Mutations in a minibinder against a YbjN domain-containing protein

The binder covers a surface of the YbjN domain-containing protein from uncultured Tateyamaria sp. made up of a largely nonpolar helix face, an adjoining strand and loops bearing charged side chains. It is an 82-residue minibinder that meets this surface with two helices and its N-terminal loop.

Target sequence: MKRVSAALVLAVVANTALADTSPIVRLDNPAAVAVALRQEGFRSQLTKDDRNRPVIETGIGGIYFSVKFYGCSDGRDCFGLLLSAWFDVENGVALDVLNRWNSDAYIGRAYSNAQCDPVIDHYIFLDRKREVSHFIEEIEFWGEALADFRDTVFEADETPNRVATCGGNDVL

Starting binder: DPLIDLSKKEMKGLIEDIQESIDEIKESEEEAEGLGEEAKEATLAAIAAQKKLNLALISDFSEIAKEYGYEKEFEELEKQLQ

Here is the predicted structure of the unmutated complex.
Amino acid sequence: MKRVSAALVLAVVANTALADTSPIVRLDNPAAVAVALRQEGFRSQLTKDDRNRPVIETGIGGIYFSVKFYGCSDGRDCFGLLLSAWFDVENGVALDVLNRWNSDAYIGRAYSNAQCDPVIDHYIFLDRKREVSHFIEEIEFWGEALADFRDTVFEADETPNRVATCGGNDVL
Amino acid sequence: DPLIDLSKKEMKGLIEDIQESIDEIKESEEEAEGLGEEAKEATLAAIAAQKKLNLALISDFSEIAKEYGYEKEFEELEKQLQ
């Protein structure tokens, strides 16, 4: 379909009011996202997971996270992406802490992985194209949740209370 | 080697995506000639930002493109953006 050029021009003209001179990125293209992140000052490394799915390794506010792409065809036209991070805690995190997080948080789903480490993730269903500035705003909102979750799980890890843990074993 | 996990097939797709963006830029440049001064300035600024992103894509993947035998394609894309 040859509508992209007209859409770019119309979107630029319609959106000339603010700092909407941001370039357009195909969020369904992992290589393009990786470069857009680098251009915005994020570290960005495009790699593959064990199922050969594209993954960008990155970080915000000193916290590492990954961008995992799903439903790709030949490394493009992906249906969605998942922002994901995990934290290497000593004792695991009580499921009540994770459940309370899930009930209180606006974004960022939490669970324990197979190694009993807490994980936070957030799925974004993809449009074909997005202004880079709008994508970065989503990353920044995610970054606030990520920082809050890190503090929550490390504070819980420091508490010596006995808990039912990942896999049914006590961590204490 | 932060951007090394891109297959040859995926690189071909990236080349096609950059070419599509370049074609859009050319159409926007033509349409900008028919706009009023303020709208034209905004459109040209958006085009410049898009060219910068496309050039960054070319730069970041140029070594892998060379390894896969796509150096001439990348040179042509870059020339179109100049």

All structures and outcomes here come from computed predictions, not from measurement. Each mutant is made from, and compared with, the template, meaning the best design so far. Mutations are always in the binder.

E31->F replaces a helix 1 glutamate that grazes target V9. The mutant is predicted to bind much like the template and is not adopted. The phenylalanine finds no lasting contact, and binder E16 loses its salt bridge to target R76 at little apparent cost.

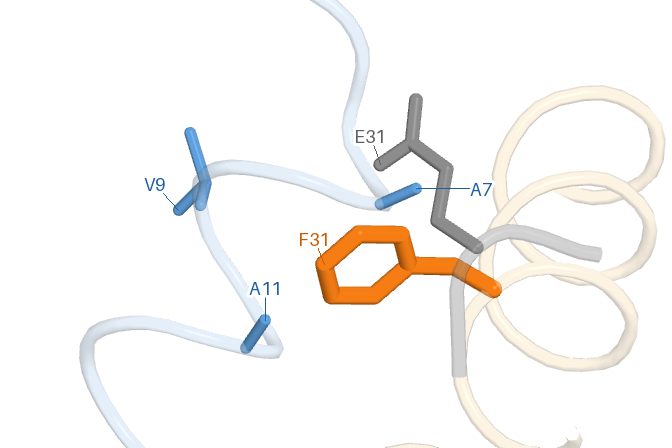
E31->F near target A7, V9 and A11, with the old side chain gray, the new one orange and target residues blue. Dashes in these pictures mark polar contacts in a single prediction; the discussion ignores those that don't recur across predictions.

P2->D alters a loop residue with no stable target contact. It has essentially no predicted effect, and the template stays. The pose shifts, but the aspartate only brushes target Q45.

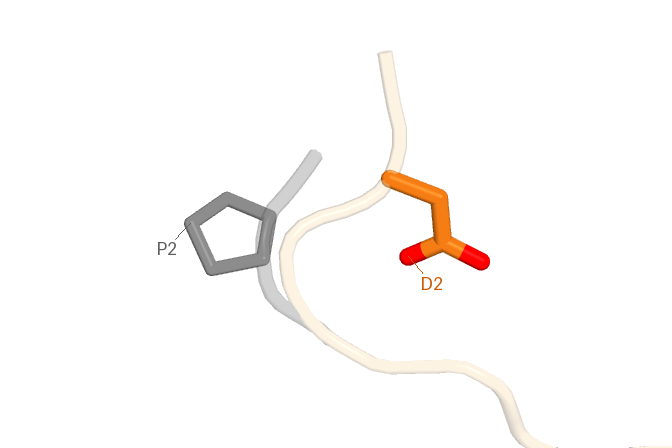
P2->D, with the old binder laid onto the new pose.

P2->A/E10->K/L53->E changes that proline and two interface residues. E10, in helix 1, forms a salt bridge with target K48 and rests against D74 and G75, while L53, in helix 2, lies on target P23 and A36. The predicted verdict is an impaired binder. No reliable pose emerges; the charge reversal and a carboxylate on a nonpolar patch are both plausible causes.

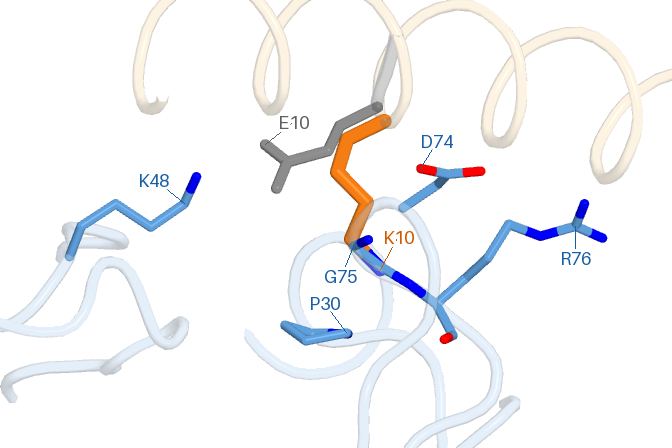
E10->K laid onto the template's pose, near target K48, D74 and G75.

K9->R exchanges a helix 1 lysine that is salt-bridged to target D74. This makes for a roughly unchanged binder in the model, so lysine stays. Arginine touches D74 without the bridge, suggesting that the pairing contributes little.

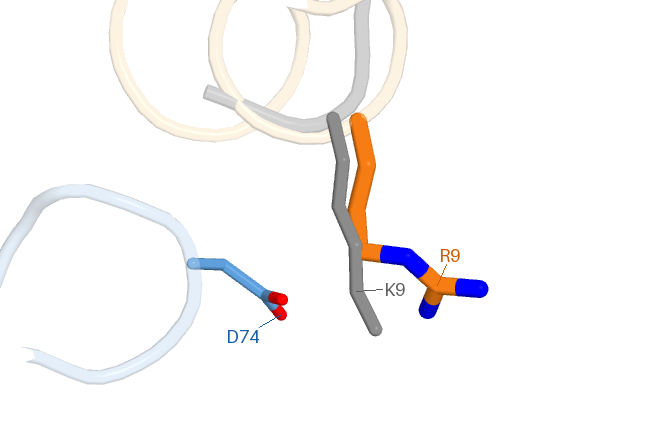
K9->R beside target D74.

E10->K/E20->N/Q50->E replaces the glutamates paired with target K48 and R26, along with a helix 2 glutamine that contacts target P23 and hydrogen-bonds to the I24 backbone. Predicted affinity slips. The mutant cannot be placed with confidence, and the loss may stem from any of these polar positions.

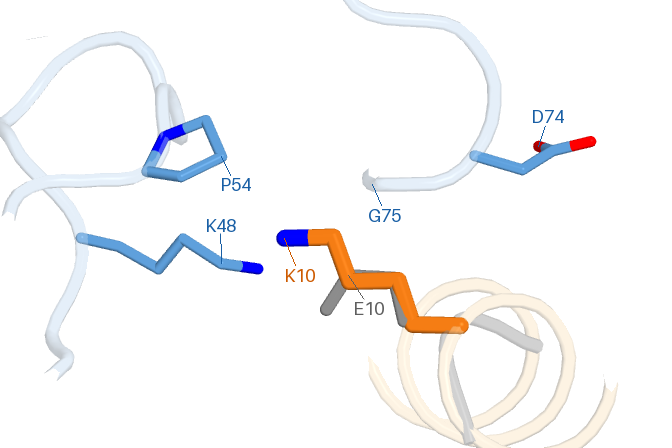
E10->K laid onto the template's pose, near target K48, P54, D74 and G75.

A46->K lengthens a helix 2 residue that sits against target V12. Predicted binding improves greatly, and the mutant becomes the template. The lysine lies along target T21 and I24, hydrogen-bonds to the S22 backbone and forms a salt bridge with E131. It probably suits the site because both its hydrocarbon stem and its charged tip find partners. Elsewhere, binder E20 gains a bridge to target K129, and binder A45 settles on target T21.

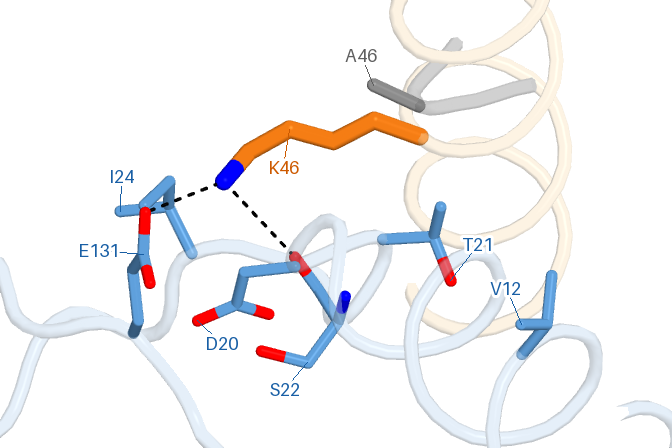
A46->K among target T21, S22, I24 and E131.

K9->M/E20->R/L53->E replaces the lysine paired with target D74, the glutamate paired with R26 and K129, and the leucine covering P23, V35 and A36. The mutant is expected to bind far more loosely. It has no dependable pose, but an arginine facing basic residues and a glutamate facing nonpolar ones could each be costly.

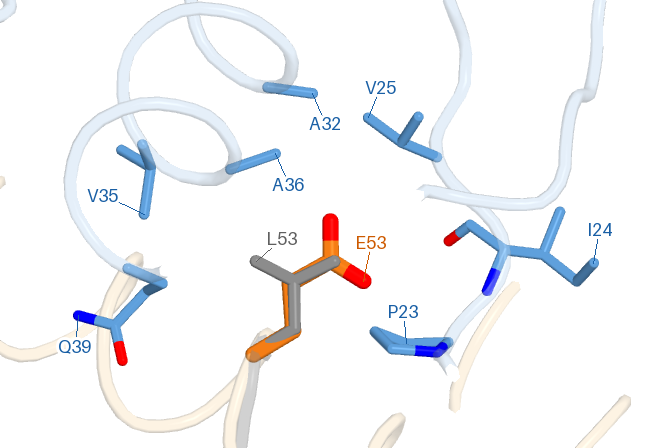
L53->E laid onto the template's pose, near target P23, V25, V35 and A36.

A42->R/A45->G/K46->H alters the newly introduced lysine and two helix 2 alanines, of which A42 skims target A19 and T21 and A45 rests on T21. The combination is computed to be strongly unfavorable. Histidine keeps the bond to the target S22 backbone but lacks lysine's packing and E131 bridge, arginine finds no steady partner, and glycine only grazes T21. The lost lysine contacts are a likely cause, though glycine may also weaken the helix.

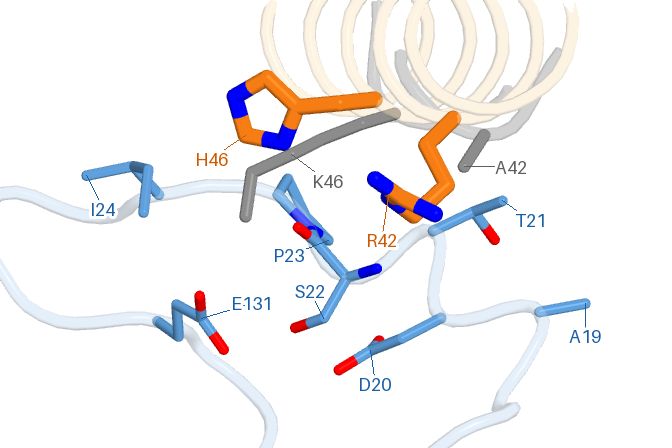
K46->H and A42->R near target A19, T21, S22, I24 and E131.

Q50->N/L57->I/D60->A changes three helix 2 residues: Q50 meets target P23 and I24, L57 covers A32 and V35, and D60 touches V35 and pairs with R38. The prediction is an improved binder, which becomes the template. Asparagine retains the I24 backbone bond, isoleucine covers the same residues as leucine, and alanine gives up the bridge. Target R38 now engages binder D1 and L3, which may outweigh the loss of that bridge and of the one between binder E20 and target K129. No single mutation can be credited.

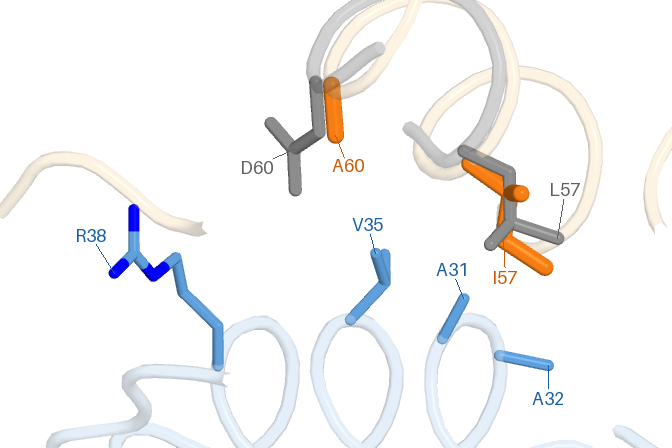
L57->I and D60->A with target A31, A32, V35 and R38.

L6->T/E10->K replaces a loop leucine lightly touching target A31 and L46, and the glutamate paired with target K48. Together they make for a much worse predicted binder. Threonine holds no contact, lysine touches target D74 without a salt bridge, and the binder's loop releases target R38. Placing a positive charge near K48 is a likely contributor, although it is not isolated here.

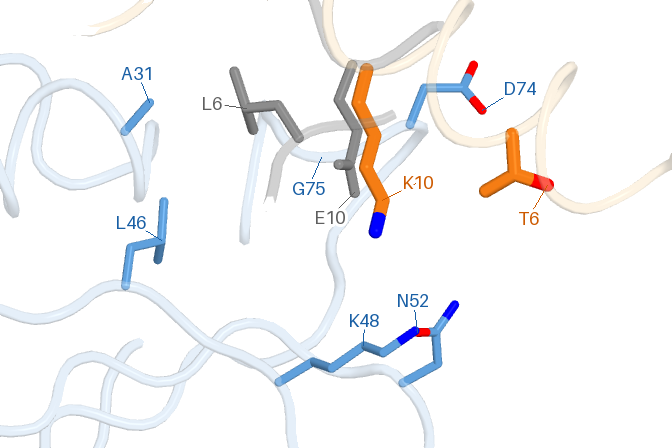
E10->K and L6->T with target A31, L46, K48 and D74.

A49->F enlarges a helix 2 alanine resting on target P23. Modelled affinity falls sharply. The ring reaches target V132 in a shifted pose, binder K46 loses its hold on target T21 and S22, and binder D17 approaches the like-charged target D77. There seems to be too little room for a ring in the original pose.

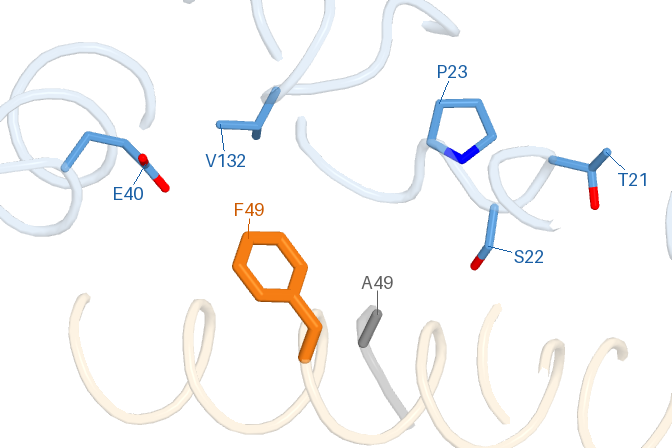
A49->F near target T21, S22, P23 and V132.

I4->E/K9->A replaces a loop isoleucine that brushes target L46 and the lysine bridged to target D74. Predicted binding improves, and both mutations enter the template. Glutamate likewise only brushes L46, and alanine touches D74 without a bridge, so the contacts do not explain the gain.

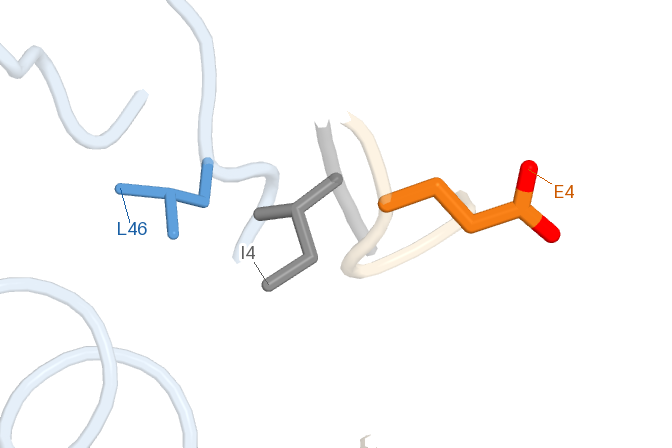
I4->E beside target L46.

G13->Q adds a side chain where helix 1 passes close to target N29 and R76. The mutant is predicted to bind more loosely. Glutamine lies against R76 and hydrogen-bonds to it, but binder E16 loses its bridge to that arginine and binder A9 leaves target D74. The new contact may displace more than it supplies.

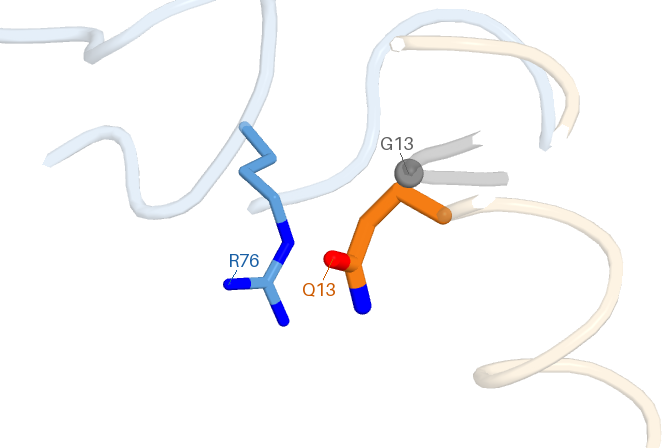
G13->Q beside target R76.

D17->N neutralizes a helix 1 aspartate that contacts target R26, hydrogen-bonds to N29 and pairs with R76. The computed effect is unfavorable. Asparagine preserves everything but the salt bridge, which points to the charge itself as useful.

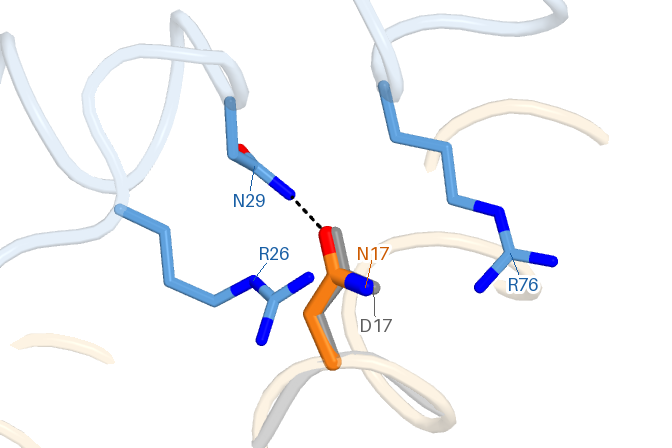
D17->N with target R26, N29 and R76.

A9->V/L53->Q changes the alanine against target D74 and the leucine against target P23, V25 and A36. The predicted verdict is a severely impaired binder, with no trustworthy pose. A polar amide probably suits the nonpolar patch poorly, although the valine may share responsibility.

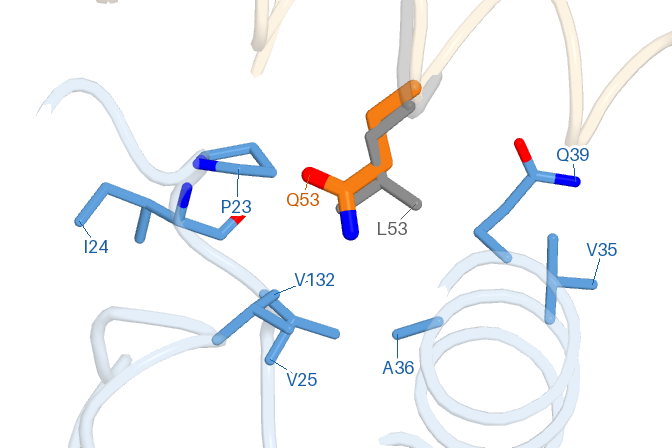
L53->Q laid onto the template's pose, near target P23, V25, V35 and A36.

E10->L removes the charge that pairs with target K48 beside D74 and G75. In the model this makes for a far worse binder. Leucine keeps only the G75 contact, and binder L3 leaves target R38. As a lone mutation, it supports the inference that this position needs its salt bridge.

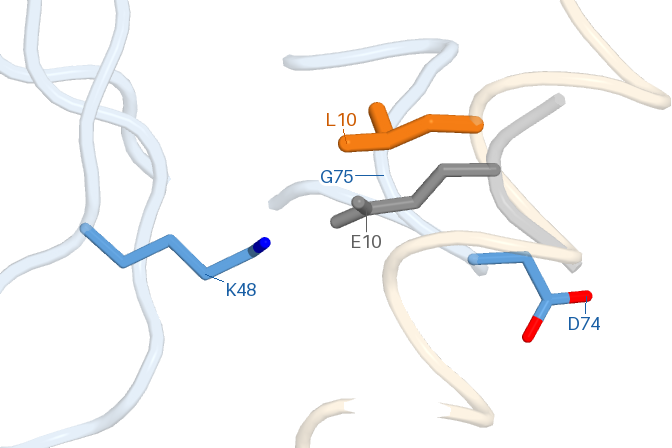
E10->L with target K48, D74 and G75.

E4->H/E24->Q/A45->L alters the loop residue near target L46, a helix 1 glutamate now bridged to target K129, and the alanine on target T21. Expected affinity slips. Histidine skims target L46, T47 and K48, glutamine only grazes K129, and leucine still rests on T21. The lost bridge is a plausible cause, but the mutations are not separated.

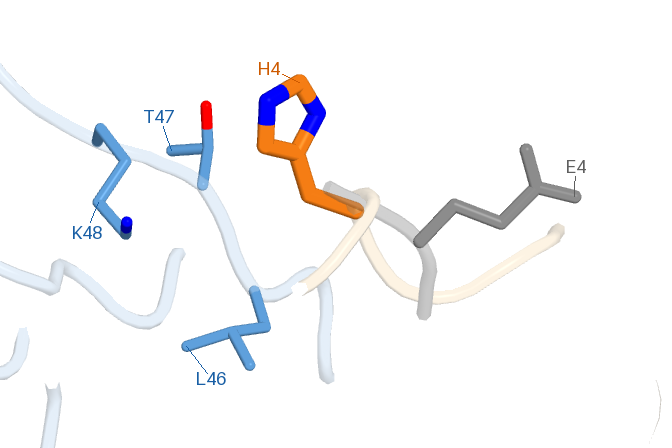
E4->H with target L46, T47 and K48.

The best design overall carries I4->E/K9->A/A46->K/Q50->N/L57->I/D60->A. It is predicted to bind far better than the starting binder, through a confidently modelled interface.

Final binder: DPLEDLSKAEMKGLIEDIQESIDEIKESEEEAEGLGEEAKEATLAKIAANKKLNLAIISAFSEIAKEYGYEKEFEELEKQLQ

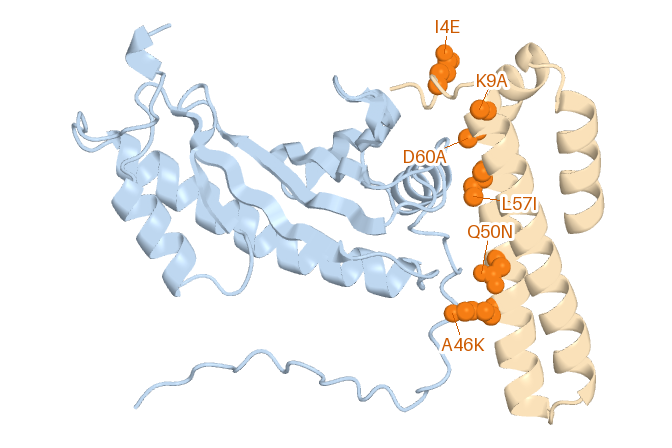
The final complex, with the target pale blue, the binder pale orange and side chains that differ from the start as orange spheres.

The predictions favor an acidic helix 1 facing the target's basic residues. Single mutations support binder E10 opposite target K48 and binder D17 opposite target R76, while binder E16, E20 and E24 add bridges to target R76, R26 and K129, respectively. On helix 2, they favor lysine at 46 to reach target E131, a small residue at 49 over target P23, and an amide at 50 for the target I24 backbone. Hydrophobic residues at 53, 57 and the untested 61 cover the target's nonpolar helix face, and the salt bridges from binder positions 9 and 60 appear dispensable.

The predictions argue against neutralizing or reversing the charge at binder position 10, neutralizing 17, and adding bulk at 13 or 49. Polar residues at 53 also look unfavorable, although that evidence comes only from combined mutations.